# Designing a minibinder against small ribosomal subunit protein uS15

The target is small ribosomal subunit protein uS15.

Target sequence: MAITQERKNQLINEFKTHESDTGSPEVQIAILTDSINNLNEHLRTHKKDHHSRRGLLKMVGKRRNLLTYLRNKDVTRYRELINKLGLRR

Starting minibinder: SDIEFVKIAAELLALALEDGDEEDYELIKRIFKENAFDEEISDEAKQNAIETLRDVIDLIERNYEEAGEDASEVVEPLEELIDEIEEEIENQ

Computed backbone of the complex, before any changes:
């Protein structure tokens, strides 16, 4: 399920770490989380969409890699992001 | 590519368990099981999923033993998943 530009801009504005931030781990993870949620919902009613299921797994793996990267780089930013997104309680 | 998908998913299950990330574990588990029980895949593919999980468990057990650590928190859920898959195969 493709994210709209409007939704992407909303996520960038909400999760940016500074005014010019369009690609930080926080922004990327937020966009992935939204895409994962949308695709997960899509697959509940389209269980034979194997291409999308493979895409879902790839997004989950990428988000995990970015979260690990962020945790190792800056645990304070990691914890704030996790709390804001409701991940990894 | 189907073999690689199953292997990647099994490895991610183990990583989620090592991290204690229950939400990711449950999501990846659902993806893994939905792939295994797709009406279009063969019984051979279902057995490959089980075999892949066993290969991952074996690797985890060896790594934890070499480190002198207890693998139970990672291995036990994966063994349960194998049991779930085997039960669903028997009930088909």
């Amino acid at each position: 399920m493709a994210i709209t530009q409007e939704r992407k801009n909303q996520l960038i504005n909400e999760f940016k770490t500074h005014e010019s931030d369009t690609g930080s781990p926080e922004v990327q993870i937020a966009i992935l989380t939204d895409s994962i949620n949308n695709l997960n919902e899509h697959l509940r009613t389209h269980k034979k969409d194997h291409h999308s299921r493979r895409g879902l797994l790839k997004m989950v793996g990428k988000r995990r890699n970015l979260l690990t990267y962020l945790r190792n780089k800056d645990v304070t930013r990691y914890r704030e992001l996790i709390n804001k997104l409701g991940l990894r309680r | 590519s189907d073999i690689e998908f199953v292997k990647i998913a099994a490895e991610l299950l183990a990583l989620a368990l090592e991290d204690g990330d229950e939400e990711d574990y449950e999501l990846i588990k659902r993806i893994f099981k939905e792939n295994a029980f797709d009406e279009e895949i063969s019984d051979e593919a279902k057995q490959n999923a089980i075999e892949t999980l066993r290969d991952v468990i074996d690797l985890i057990e060896r790594n934890y033993e070499e480190a002198g650590e207890d693998a139970s928190e990672v291995v036990e859920p994966l063994e349960e998943l194998i049991d779930e898959i085997e039960e669903e195969i028997e009930n088909q």

Structures and outcomes alike are computed here, not measured: each complex is a predicted structure, and each design is judged on its predicted binding interface.

## D24->E with E40->Y

Q: The starting design is the first running best. Its D24, on the second helix, forms salt bridges with the target's R63 and R64 and packs against R64. Its E40, in the loop after that helix, only grazes the target's H50. What happens when D24 becomes glutamate, one carbon longer with the same charge, and E40 becomes tyrosine?

A: The pair is predicted to bind more weakly, so the running best stays as it is. E24 keeps its salt bridge with R64 but loses the one with R63, and now rests against V60. Y40 gains a hydrogen bond and packing with the target's K48, which does not make up the difference. Perhaps the longer acid suits this spot less well, though the two mutations are not separated.

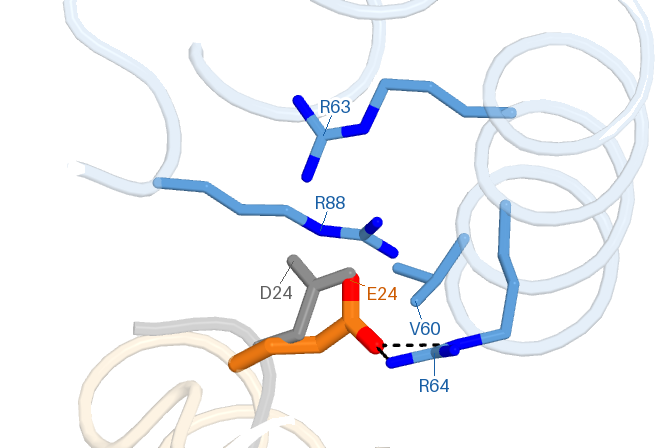
Close-up of D24->E with target residues V60, R63, R64 and R88; the old side chain is gray, the new one orange and the target's residues blue. Dashes in these pictures mark polar contacts in a single prediction; the text goes by what most predictions agree on, which may be fewer bonds.

## L12->V with E34->F

Q: In the running best, L12 on the first helix packs against the target's L57 and G61. E34, on the second helix, packs against the target's R53 and pairs with its charge. What if L12 shrinks to valine and E34 becomes the uncharged, aromatic phenylalanine?

A: Predicted binding is much weaker, and the running best is unchanged. The model does not place this variant reliably, so there are no new contacts to read. A smaller side chain at 12 and a lost negative charge at 34 could each hurt, but this step cannot say which matters more.

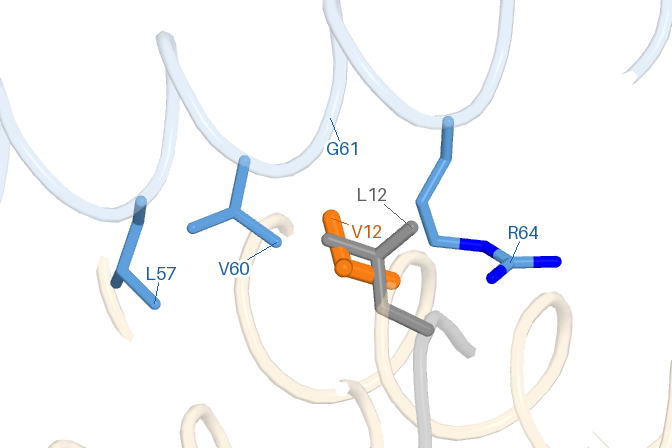
Close-up of L12->V with target residues L57, V60, G61 and R64.

## D2->L with I28->V

Q: D2, near the start of the first helix, forms a salt bridge with the target's R54. I28, on the second helix, packs against the target's V60. What follows if D2 becomes the greasy leucine and I28 is trimmed to valine?

A: A large predicted loss, so neither mutation is carried forward. Again the predicted complex is too uncertain to show where the new side chains go. The swap removes a charge that faces an arginine and also trims a hydrophobic contact; either may contribute.

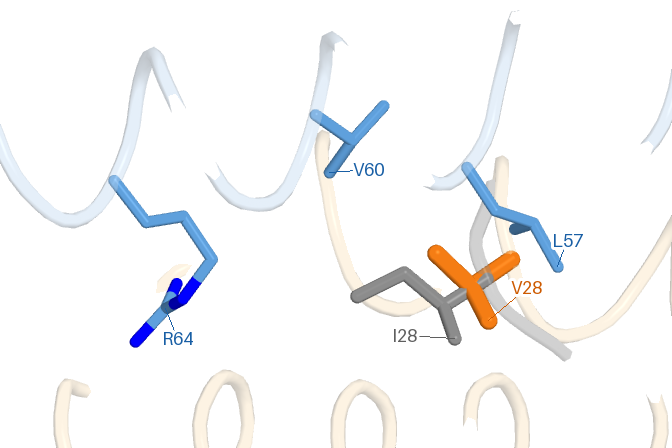
Close-up of I28->V with target residues L57, V60 and R64.

## F5->M with D21->G

Q: F5, on the first helix, packs against the target's R54 and L57. D21, in the loop between the first two helices, forms salt bridges with the target's R64 and R88 and also packs against R88. How does the design fare with methionine at 5 and glycine, which has no side chain, at 21?

A: Predicted affinity falls sharply, and the running best stands. No trustworthy placement emerges for either new residue. Glycine cannot offer the acid that met two arginines, which is a likely part of the loss, but the share due to losing the aromatic ring at 5 is unknown.

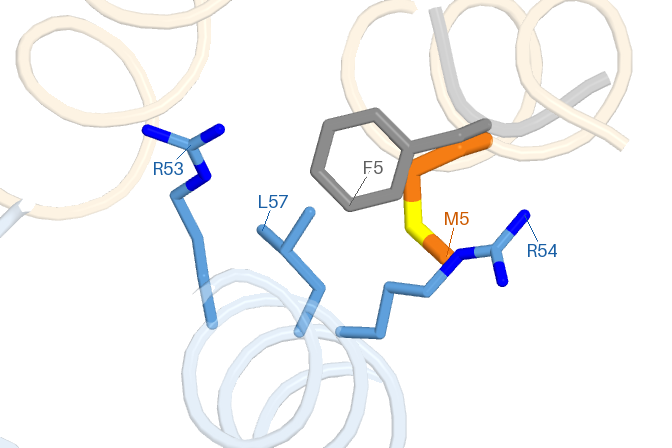
Close-up of F5->M with target residues R53, R54 and L57.

## L27->M with E39->L

Q: L27, on the second helix, packs against the target's V60. E39, in the following loop, forms a salt bridge with the target's K48. What do methionine at 27 and leucine at 39 do?

A: Together they are predicted to diminish binding, and the running best remains. M27 reaches different target residues, packing against I36, N40 and L56, while L39 holds no lasting contact. More packing at 27 therefore does not rescue the pair. The lost charge opposite K48 is one plausible reason.

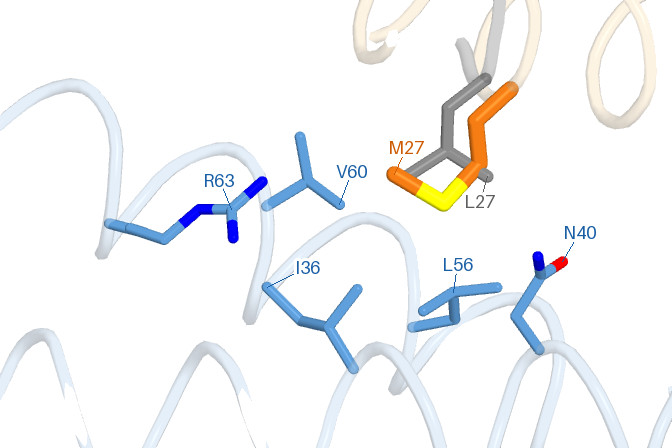
Close-up of L27->M with target residues I36, N40, L56, V60 and R63.

## N35->E with A45->Y

Q: N35, on the second helix, only brushes the target's R53. A45, on the third helix, has no steady contact with the target. What changes when N35 gains a negative charge as glutamate and A45 becomes the much larger tyrosine?

A: The double mutant is predicted to bind more tightly and becomes the running best. E35 now forms salt bridges with the target's R53 and R54, and it packs against and hydrogen-bonds to H50. Y45 still has no steady target contact. An acid facing two arginines is a natural explanation, but the two mutations arrive together, so the credit stays open for now.

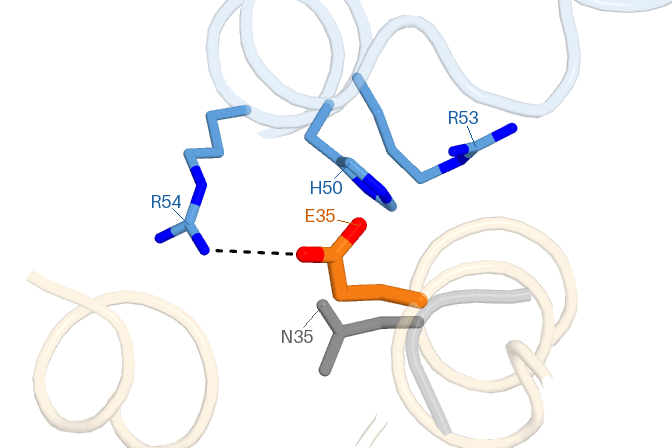
Close-up of N35->E with target residues H50, R53 and R54.

## E35->N

Q: In the new running best, E35 pairs with the target's R53 and R54 and contacts H50. What if this one residue returns to asparagine, while Y45 stays?

A: Predicted binding is much weaker, so E35 is kept. N35 does little more than touch H50 and R53, and both of its predecessor's salt bridges are gone. Since nothing else changes, this step isolates position 35: the glutamate matters, probably because asparagine is polar but carries no charge to pair with the arginines.

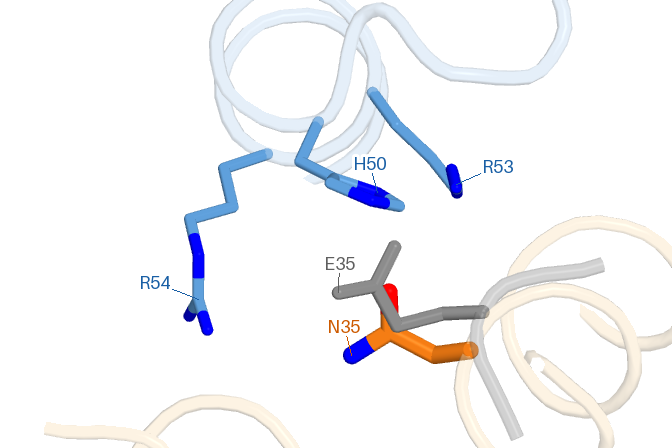
Close-up of E35->N with target residues H50, R53 and R54.

## D21->G with D24->S

Q: Two acids sit near each other in the running best. D21 pairs with the target's R64 and R88, and D24 pairs with R63, R64 and R88. What if D21 becomes glycine and D24 becomes serine, small and uncharged?

A: This brings a large predicted loss, and both acids stay. The variant has no dependable predicted pose, so its new contacts cannot be described. Removing two negative charges from an arginine-rich area is the likely trouble, though the step does not divide the blame.

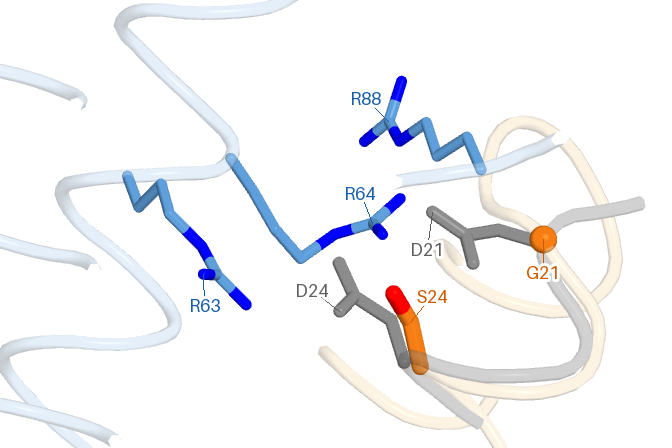
Close-up of D24->S and D21->G, with the variant laid onto the earlier design's pose, and target residues R63, R64 and R88.

## I28->T

Q: I28 still packs against the target's V60 in the running best. What does threonine do there, alone, with its smaller and more polar side chain?

A: It is predicted to bind far more weakly, so I28 stays. T28 makes only slight contact with the target's L57 and V60. Nearby, E34 loses a salt bridge with K47 and D38 loses its hydrogen bond to H50. The likely reason is that threonine fills less hydrophobic space against V60.

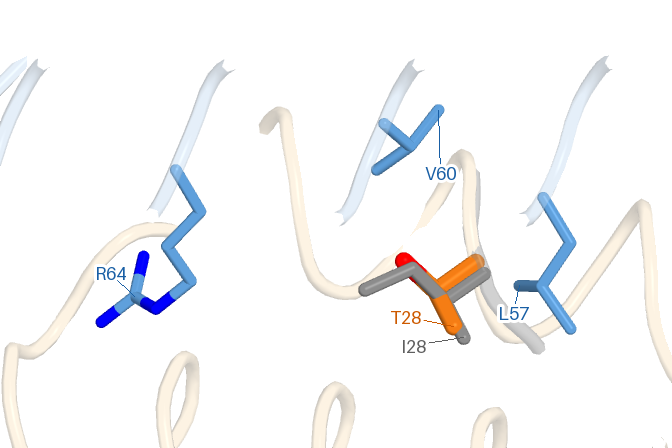
Close-up of I28->T with target residues L57, V60 and R64.

## L15->S

Q: L15, on the first helix, meets the target's R64 through a hydrogen bond from its backbone, not its side chain. What if the leucine becomes serine, small and polar?

A: Predicted affinity rises, and S15 joins the running best. The serine side chain now forms a hydrogen bond with R64. A polar group probably suits a charged arginine better than leucine's greasy one does, and here the mutation acts alone.

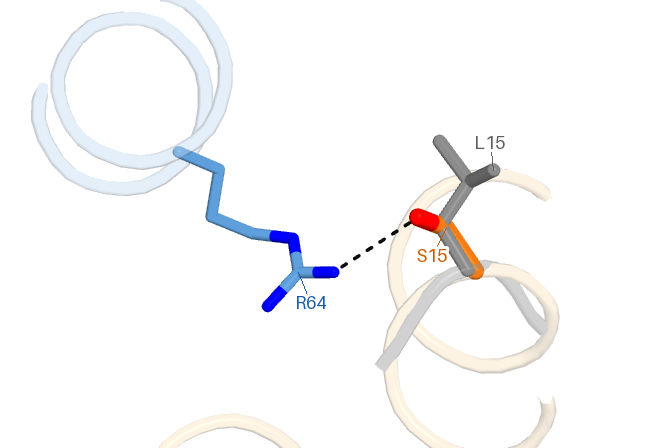
Close-up of L15->S with target residue R64.

## D24->S with E35->M

Q: In the running best, D24 pairs with the target's R63, R64 and R89, and E35 pairs with R53 and R54 while contacting H50. What happens if both lose their charge, as serine and methionine?

A: Predicted binding is much weaker, and the running best holds. S24 scarcely meets R64, while M35 still packs against H50 but has no salt bridges. Packing alone seems a poor substitute for charge at 35, in line with the asparagine result, but the share due to 24 is not isolated.

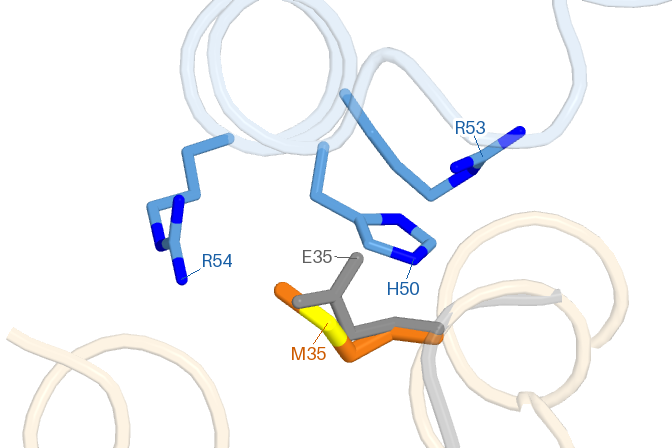
Close-up of E35->M with target residues H50, R53 and R54.

## E23->L with E40->H

Q: E23, at the start of the second helix, lightly touches the target's L87 and R88. E40 now forms a salt bridge with the target's K48. What if they become leucine and histidine?

A: Predicted binding is about level, so the running best is left as it was. L23 makes only light contact with G86 and R89, and H40 has no steady partner. D19 gains salt bridges with the target's R71 and R88, while D38 loses one with K48. These gains and losses may roughly cancel.

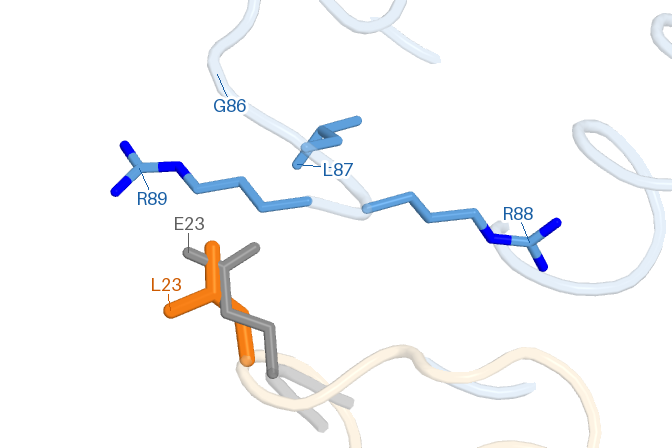
Close-up of E23->L with target residues G86, L87, R88 and R89.

## A16->Y with D24->W

Q: A16, on the first helix, lies lightly against the target's R64, and D24 pairs with R63, R64 and R89. How does the running best respond to two large aromatic residues, tyrosine at 16 and tryptophan at 24?

A: The pair is predicted to bind much more weakly, and neither is kept. The prediction gives no clear position for the new rings. Added bulk and the missing acid at 24 are both possible causes, and the step cannot choose between them.

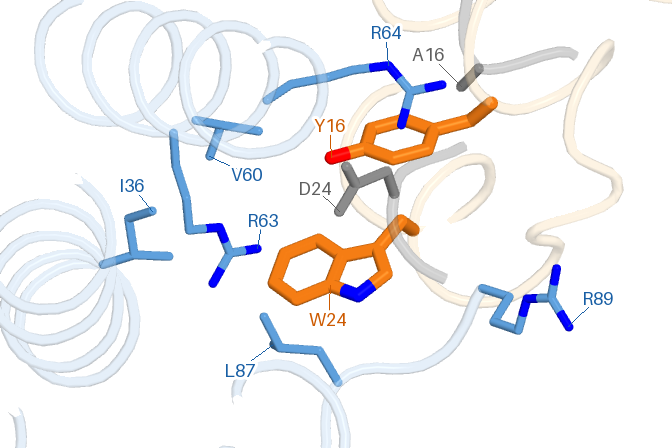
Close-up of D24->W and A16->Y with target residues I36, V60, R63, R64, L87 and R89.

## D2->N with I31->L

Q: D2 still pairs with the target's R54. I31, on the second helix, packs against the target's R53, L56 and L57. What if D2 loses its charge as asparagine, and I31 becomes leucine, the same size but differently branched?

A: The result is a predicted gain, and both mutations enter the running best. N2 hardly touches R54, while L31 packs against the same three residues as before. Elsewhere, F5 now packs against R53, D19 pairs with R88 and E23 pairs with R89, although E34 loses its salt bridge with R53 and E35 its contacts with H50. The contacts do not show which mutation helps.

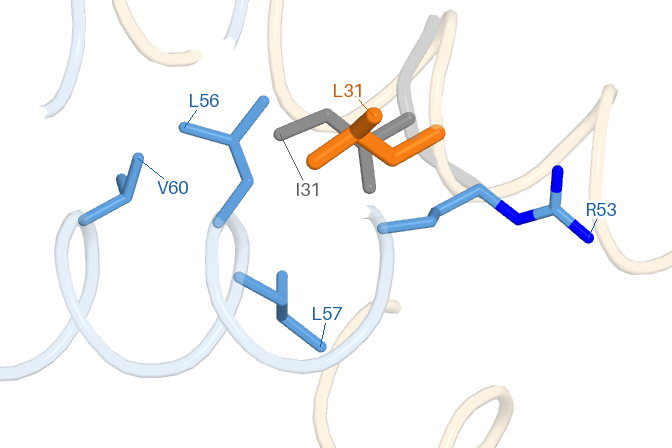
Close-up of I31->L with target residues R53, L56, L57 and V60.

## D24->N with E35->K

Q: In the running best, D24 pairs with the target's R63 and R64, while E35 pairs with R53 and R54. What if D24 becomes neutral asparagine and E35 becomes lysine, reversing its charge?

A: Predicted affinity drops steeply, so both acids remain. N24 only skims V60 and R63, and K35 packs against H50 without any salt bridge. A positive side chain near two arginines should be repelled, which fits the loss, though the change at 24 may contribute too.

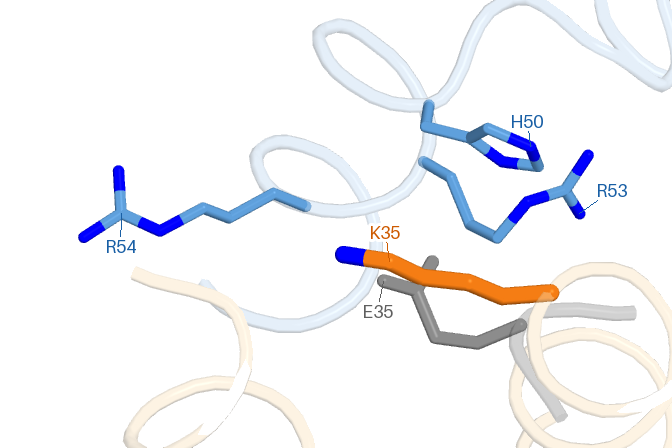
Close-up of E35->K with target residues H50, R53 and R54.

## E40->D

Q: E40 now forms a hydrogen bond with the target's H50. What does the shorter acid, aspartate, do there on its own?

A: Very little: predicted binding is essentially unchanged, and E40 stays in the running best. D40 forms a salt bridge with K48 in place of the contact with H50, while E23 loses its salt bridge with R89. One contact seems to be traded for another.

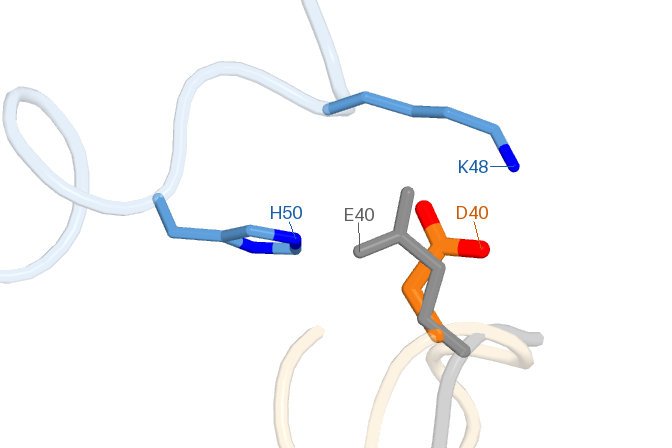
Close-up of E40->D with target residues K48 and H50.

## The final design

The overall best is the design carrying N35->E, A45->Y, L15->S, D2->N and I31->L. It is predicted to bind far more tightly than the starting design.

Final minibinder: SNIEFVKIAAELLASALEDGDEEDYELIKRLFKEEAFDEEISDEYKQNAIETLRDVIDLIERNYEEAGEDASEVVEPLEELIDEIEEEIENQ

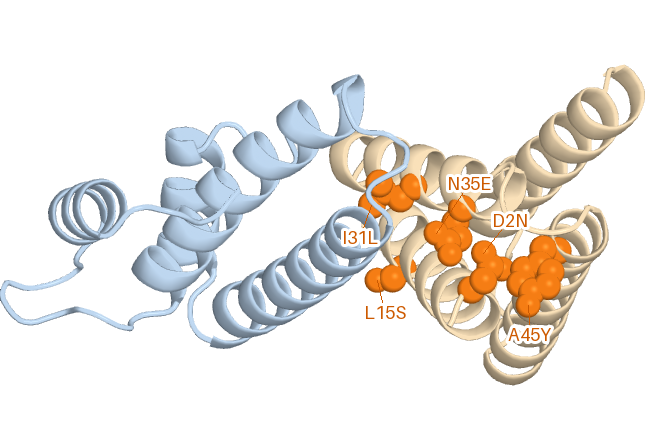
The whole final complex, with the target pale blue, the binder pale orange, and the side chains that differ from the start as orange spheres.

## What this target wants from a binder

The predictions favor negative charge against the target's arginines. Position 35 is the clearest case: glutamate does well against R53 and R54, and asparagine alone costs a great deal. Methionine and lysine also fare badly there, each alongside a change at 24.

At 24, keep aspartate, which faces R63 and R64. Glutamate, serine, asparagine and tryptophan all come with losses, but always beside another mutation, so the advice is likely rather than proven. The same caution covers D21, which faces R64 and R88. Not every acid is essential: D2 gives way to asparagine within an improved pair, and E40 tolerates aspartate.

Between the charges, the predictions favor well-filled hydrophobic contacts with the target's L56, L57 and V60. Isoleucine at 28 is the best supported, since threonine alone does much worse. Leucine works at 31, and keeping F5 and L12 is prudent, though their replacements were never tested alone. At 15, beside R64, small and polar serine is better than leucine.

What to avoid, then, is neutral or positive side chains at 35, lost acids at 21 and 24, and a smaller, more polar residue at 28. Y45 belongs to the final design, but it has no steady target contact and its own effect is unknown.